Engineer: A methionine on a helix of our target sits among the aromatic side chains of a nanobody (VHH). The target is an SCP2 sterol-binding domain-containing protein from Hyphomicrobiales.

Its sequence is: MLEALPDIINHREGLVRRGQYVSLRFLVEIGEHAFLIDIDKGRVASVQKGPFVMPSWTFALRAASDSWARFFEAVPAPGYHDLFALLKSRHLKIEGNLHPFMANLRYFKEIFSAVREEVNT

The starting nanobody is: QWQLVESGGGLVQAGGSLRLSCTASGFTFSLADMAWYRQTAGNEREWVAFIFPGDDTEYAKSVKGRFTISRDNAKNTVYLQMNSLKPEDTAVYYCATVREELTEGPDAFYWGQGTPVTVSS

A model of the two together, with the target as the first chain:
């Protein structure tokens, strides 16, 4: 799923441009699995799958596998329909330097929407 | 019309405490993500803390354990309780909220005018 991010994201010119201010590494934790995602000016430069020993990242998005599975349904239920819904319901925990996430919120929400589209095709 | 007004800044000795306030108007405060940032001369604004609707908070590593962000929805006010102040905490402190229509890059936030804090040794 997340390992395909370069193929899912990097051809979407509008989305890459939306992320032009984003050059960072962030972590996504899906239950007991972790992924480090490197973004370079909105392009996904790499995705590394864990486990990791003392990884470095700007911020982390952590949730159980079940929470992500409900989020990625083609028509998610209320409470699972976007990242802030998951956060408000406490299914998602966000950790670290939140500034680049909050300053580019539409970019990050659209990344996860693009993954949802792809896995439901 | 959005308005954010900070107050409570001043001069304080190292090891001391201050409580900053930010009163908001022109939006539905109880639904807003609120933040504190700070800025020293010649530098970009640095994130200090976020508070989401409800009671979820996050802090920058440099202030975690010393600063507490809180909100009072009845008063449309967000607070920053700053304890164990150090000279490096000297800055202009800004209240902020996310601009939902523009969440990309440098214009992602609405900002207050700032309240200066000086911590002397």
């Amino acid at each position: 799923m997340l390992e395909a991010l370069p193929d899912i994201i990097n051809h979407r010119e509008g989305l890459v441009r939306r992320g032009q201010y984003v050059s960072l590494r962030f972590l996504v934790e899906i239950g007991e699995h972790a992924f480090l995602i490197d973004i370079d000016k909105g392009r996904v430069a790499s995705v590394q799958k864990g486990p990791f020993v003392m990884p470095s990242w700007t911020f982390a998005l952590r949730a159980a596998s079940d929470s992500w599975a409900r989020f990625f349904e083609a028509v998610p239920a209320p409470g699972y329909h976007d990242l802030f819904a998951l956060l408000k319901s406490r299914h998602l925990k966000i950790e670290g330097n939140l500034h680049p996430f909050m300053a580019n919120l539409r970019y990050f929400k659209e990344i996860f929407s693009a993954v949802r589209e792809e896995v439901n095709t | 019309q959005w308005q954010l007004v900070e107050s409570g800044g001043g001069l304080v000795q190292a090891g001391g405490s201050l409580r900053l306030s930010c009163t908001a108007s022109g939006f539905t405060f109880s639904l807003a993500d609120m933040a504190w940032y700070r800025q020293t001369a010649g530098n970009e604004r640095e994130w200090v803390a976020f508070i989401f609707p409800g009671d979820d908070t996050e802090y920058a590593k440099s202030v975690k354990g010393r600063f507490t962000i809180s909100r009072d929805n009845a008063k449309n006010t967000v607070y920053l309780q700053m304890n164990s102040l150090k000279p490096e905490d000297t800055a202009v402190y800004y209240c902020a909220t996310v601009r939902e229509e523009l969440t990309e890059g440098p214009d992602a936030f609405y900002w207050g005018q700032g309240t200066p804090v000086t911590v002397s040794s």

How do they fit together?

Analyst: The structures here are predictions, and the rankings are computed from them rather than measured. Numbering runs sequentially along each chain, without an antibody scheme. Your methionine is target Met102, which lies near Phe84, Leu87 and Leu98 in a nonpolar, helical patch. The binder meets it with Asp33 in CDR1, Phe50 and Phe52 in CDR2, and Phe109 in CDR3. Binder framework residues Tyr37 and Trp47 lie against target His99, while CDR3 also reaches target Arg18 and Tyr21. Each variant is compared with the parent, meaning the best design so far.

Engineer: What does Glu104Asp do in the binder's CDR3?

Analyst: It ranks about the same as the parent, so Glu104 stays. The glutamate rests against target Arg18 and forms a salt bridge with it. Aspartate, a methylene shorter, keeps both interactions, and also touches target Asn104 and hydrogen-bonds to the backbone of target Tyr107. Either acid appears to satisfy the arginine, and the added contacts bring no evident benefit.

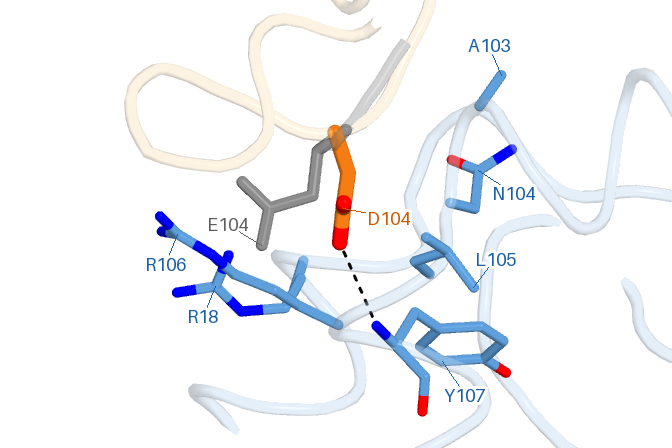
Glu104Asp, with the old side chain in gray, the new one in orange, and target residues including Arg18, Asn104 and Tyr107 in blue. Each close-up shows one of several predicted models, with close polar atoms joined by dashes; the text counts only contacts that most of the models share.

Engineer: How about Phe52Met, in CDR2?

Analyst: That variant ranks worse. The parent's ring lies against target Leu87, Leu98 and Met102. With methionine there is no reliable prediction of how the binder sits, so I can't describe new contacts. Methionine is also nonpolar, but its flexible, unbranched chain may present a less definite shape to this patch.

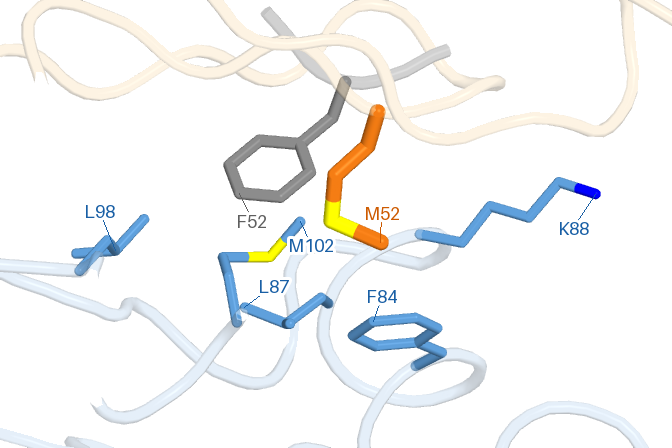
Phe52Met beside target Phe84, Leu87, Leu98 and Met102.

Engineer: And reversing a charge in the same loop, with Asp56Lys?

Analyst: The ranking is essentially unchanged, and the parent stands. Aspartate forms a salt bridge with target Arg90. Lysine gives that up and leans on target Leu87, while the backbone of binder Gly54 gains a hydrogen bond to Arg90. Either the salt bridge contributes little or the new contacts make up for it.

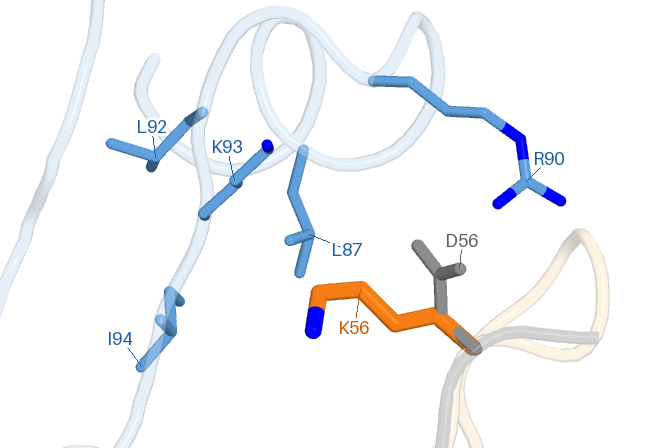
Asp56Lys with nearby target residues, including Leu87 and Arg90.

Engineer: What happens with Phe52Tyr?

Analyst: It ranks far worse. Where phenylalanine nestles against target Leu87, Leu98 and Met102, the tyrosine variant yields no trustworthy arrangement of the complex. The only chemical addition is a hydroxyl at the ring's tip. It may lack room or a hydrogen-bond partner among those nonpolar side chains, though that is an inference from the parent's structure.

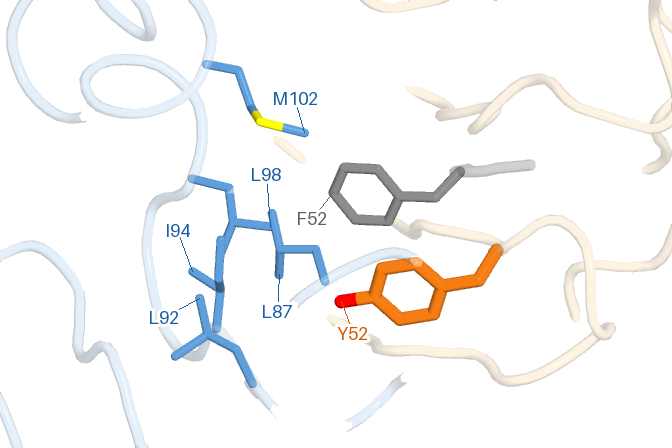
Phe52Tyr with target Leu87, Leu92, Ile94, Leu98 and Met102.

Engineer: Where does Asp56Ile land?

Analyst: This one ranks better and becomes the parent. The salt bridge to target Arg90 gives way to packing against target Leu87 and Lys88. Isoleucine plausibly extends the nonpolar interface over the leucine and the hydrocarbon part of the lysine. Binder Lys56 also reaches Leu87 without improving the ranking, which suggests that a compact, uncharged side chain suits this spot better.

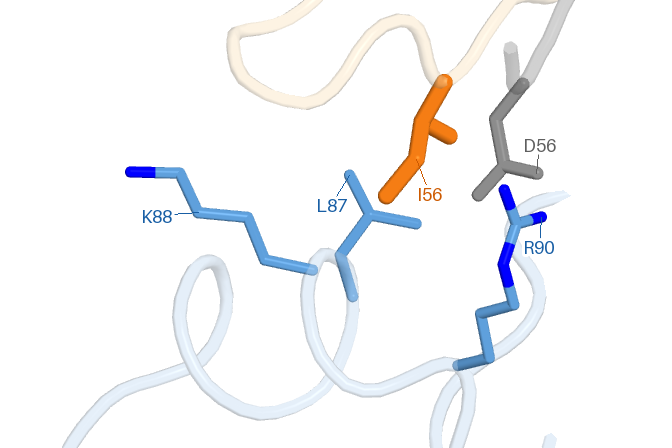
Asp56Ile beside target Leu87, Lys88 and Arg90.

Engineer: With Ile56 carried forward, what does Leu102Glu do in the binder's CDR3?

Analyst: It comes out about level and isn't kept. The leucine has no consistent contact with the target, whereas glutamate forms salt bridges with target Arg18 and Arg106. Charged groups must shed some water to pair up, and that cost may cancel what these bridges offer.

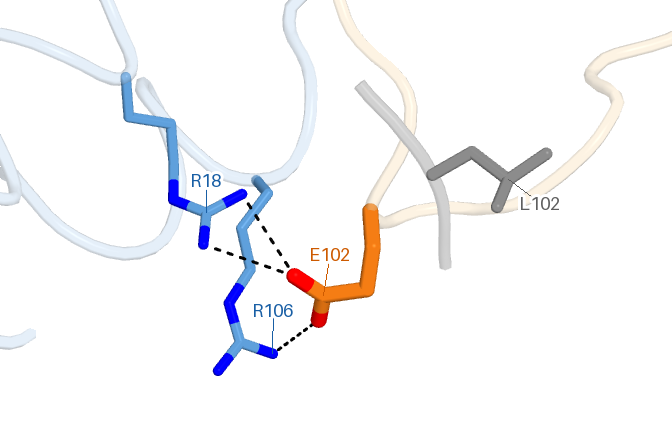
Leu102Glu with target Arg18 and Arg106.

Engineer: What about Asp33Val, in CDR1?

Analyst: Valine ranks better, so the parent now carries Asp33Val+Asp56Ile. In the outgoing parent, Asp33 sits against target Phe84 and Met102, and valine touches the same residues. The likely difference is chemical. A carboxylate pressed against nonpolar side chains loses water without gaining a partner, while a small hydrocarbon is readily buried there.

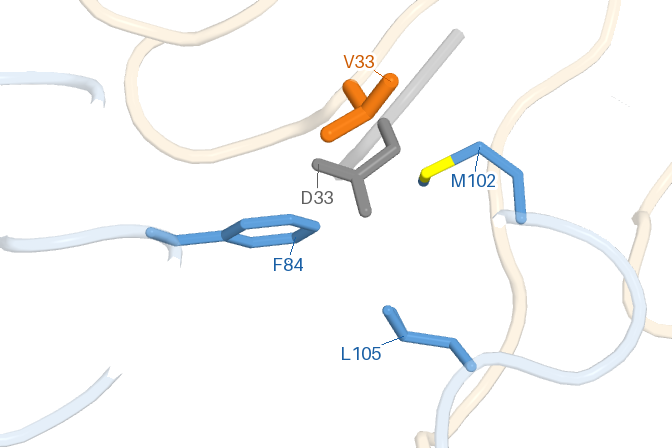
Asp33Val beside target Phe84, Met102 and Leu105.

Engineer: Back in CDR2, how does Phe50Asn fare?

Analyst: Worse than the parent. Phenylalanine spans target Leu98 and Met102, but asparagine reaches only Met102. The smaller side chain probably covers this surface less well, and it puts a polar amide next to a nonpolar partner.

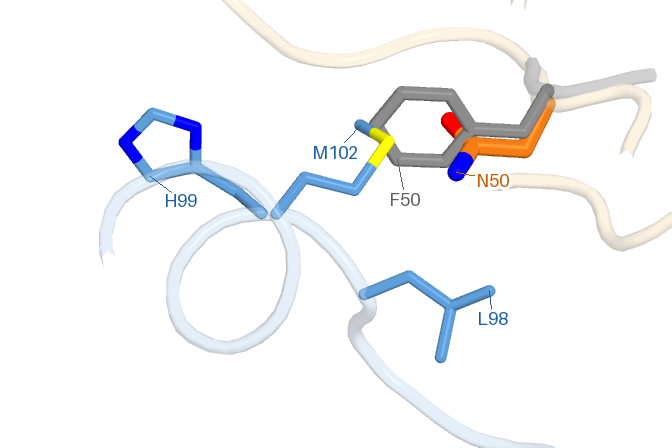
Phe50Asn with target Leu98, His99 and Met102.

Engineer: And Phe50Met at the same position?

Analyst: It ranks far worse, so Phe50 remains. Methionine touches target Leu98 and Met102 just as phenylalanine does, so the contacts explain neither the drop nor why it exceeds asparagine's. Taken together, these variants suggest that being nonpolar is not enough here and that the flat, rigid ring matters.

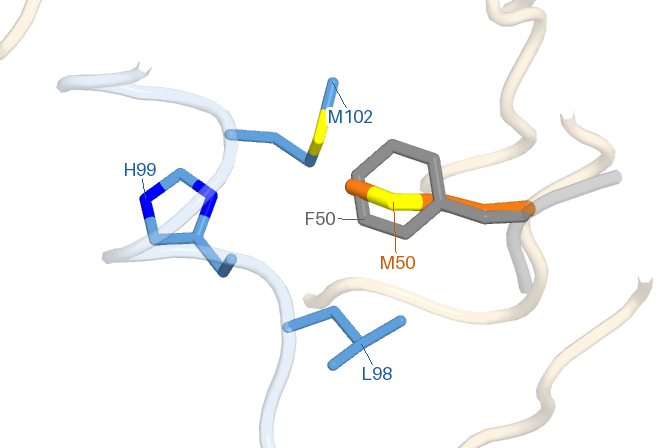
Phe50Met with target Leu98, His99 and Met102.

Engineer: What comes of Pro106Leu, in CDR3?

Analyst: There is no real change in rank, and proline stays. It rests on target Tyr21, whereas leucine only grazes target His99. Elsewhere, binder Val33 loses its contact with target Phe84. The contacts don't explain why those losses are tolerated, but the proline's contact with Tyr21 doesn't appear essential.

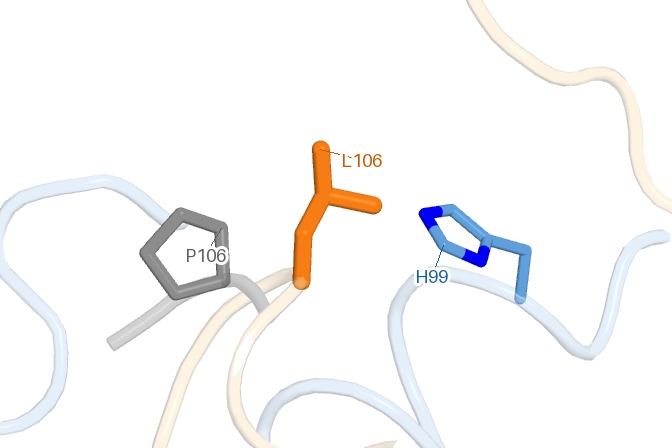
Pro106Leu near target His99, with the old binder superimposed on the new pose.

Engineer: How does Gly54Ile compare, in CDR2?

Analyst: It ranks worse. In the current parent, the backbone of Gly54 hydrogen-bonds to target Arg90. Isoleucine lies against target Lys88 instead, and that bond is gone. Glycine allows close approaches and backbone angles that other residues disfavor, so adding a side chain may disturb the loop's fit.

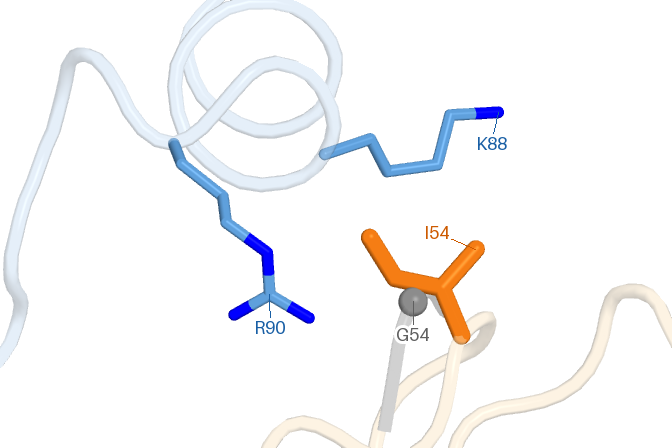
Gly54Ile beside target Lys88 and Arg90.

Engineer: And an acid there, Gly54Glu?

Analyst: That also ranks worse, leaving glycine in place. Glutamate likewise trades the backbone bond to target Arg90 for packing against target Lys88, with no salt bridge predicted. Binder Trp47 gains a hydrogen bond to target Asn97, which evidently doesn't compensate. Since a nonpolar and a charged side chain both do worse, losing glycine is the likely common cause.

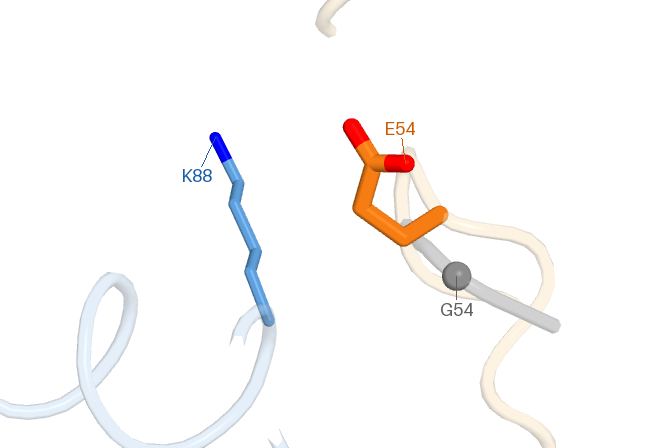
Gly54Glu beside target Lys88.

Engineer: Returning to CDR1, what does Val33Trp give?

Analyst: A worse ranking, so valine is retained. Tryptophan keeps valine's contacts with target Phe84 and Met102 and extends to target Leu105. Touching more of the target need not mean fitting it better, and the bulky indole may crowd the packing around Met102. Of the residues compared here, the small nonpolar one does best.

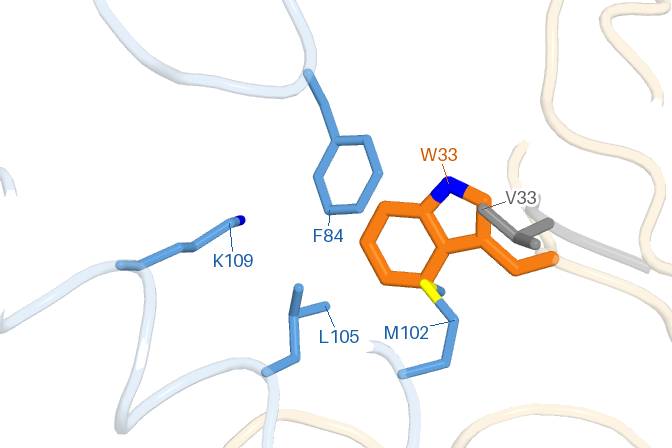
Val33Trp with target Phe84, Met102, Leu105 and Lys109.

Engineer: What about Leu102Tyr, in the binder's CDR3?

Analyst: It roughly ties with the parent and isn't adopted. Leucine has no lasting partner on the target, and tyrosine merely brushes target Arg18 and Arg106. With aliphatic, acidic and aromatic residues all ranking alike, this position seems to contribute little.

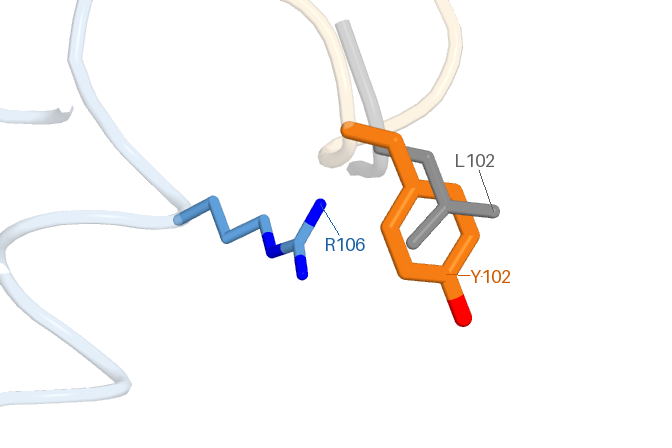
Leu102Tyr near target Arg106.

Engineer: And Phe52Ile, in CDR2?

Analyst: The ranking holds about steady, and Phe52 stays. In this parent, the ring contacts target Phe84, Leu87, Leu98 and Met102. Isoleucine keeps Phe84 and Met102, while binder Phe50 picks up target His99. A ring therefore doesn't seem to be required, and a branched hydrocarbon may supply enough shape. The methionine and tyrosine variants come from a parent without Val33 and Ile56, however, so the comparison with them is imperfect.

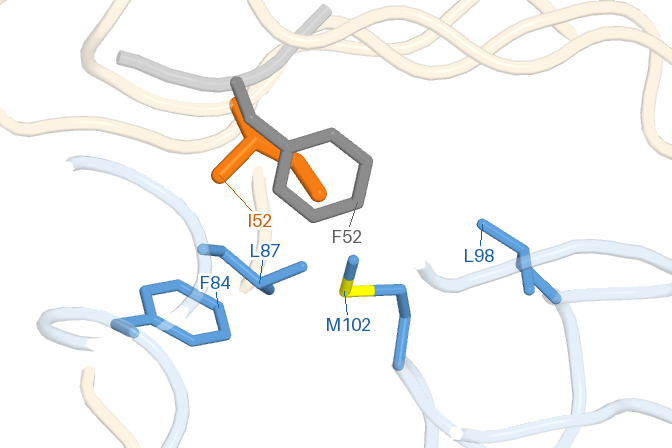
Phe52Ile among target Phe84, Leu87, Leu98 and Met102.

Engineer: Which design ranks best overall?

Analyst: Asp33Val+Asp56Ile, which ranks far better than the start and has a confidently predicted interface. In that model, Val33 lies against target Phe84 and Met102, and Ile56 against target Leu87 and Arg90.

Its sequence is: QWQLVESGGGLVQAGGSLRLSCTASGFTFSLAVMAWYRQTAGNEREWVAFIFPGDITEYAKSVKGRFTISRDNAKNTVYLQMNSLKPEDTAVYYCATVREELTEGPDAFYWGQGTPVTVSS

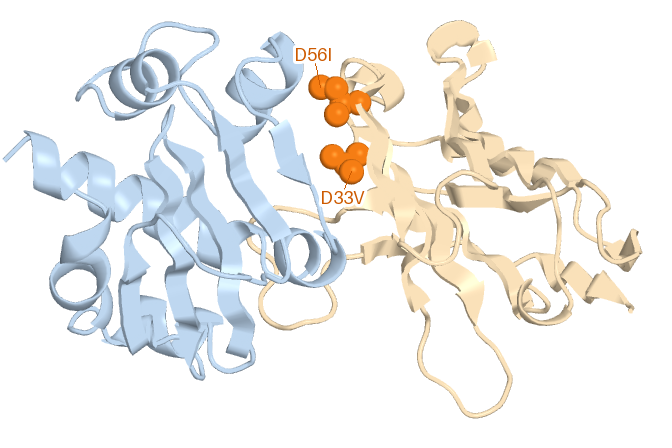
The whole final complex, with the target in pale blue, the binder in pale orange, and the side chains of binder Val33 and Ile56 as orange spheres.

Engineer: So what does this target want from a binder?

Analyst: The predictions favor well-fitted nonpolar side chains over target Phe84, Leu87, Leu98 and Met102. On the binder, that means a small hydrophobic residue such as valine at 33, phenylalanine at 50, phenylalanine or isoleucine at 52, and isoleucine at 56. They also favor glycine at 54, whose backbone bonds to target Arg90. Binder Tyr37, Trp47 and Phe109 complete the modelled interface around target His99, though no variant tests them.

The CDR3 positions sampled are more forgiving. Either acid at binder 104 pairs with target Arg18, and the substitutions at 102 and 106 make little difference, even when they add salt bridges. The things to avoid, by these predictions, are an acid or a bulky ring at 33, asparagine or methionine at 50, tyrosine or methionine at 52, and a side chain at 54.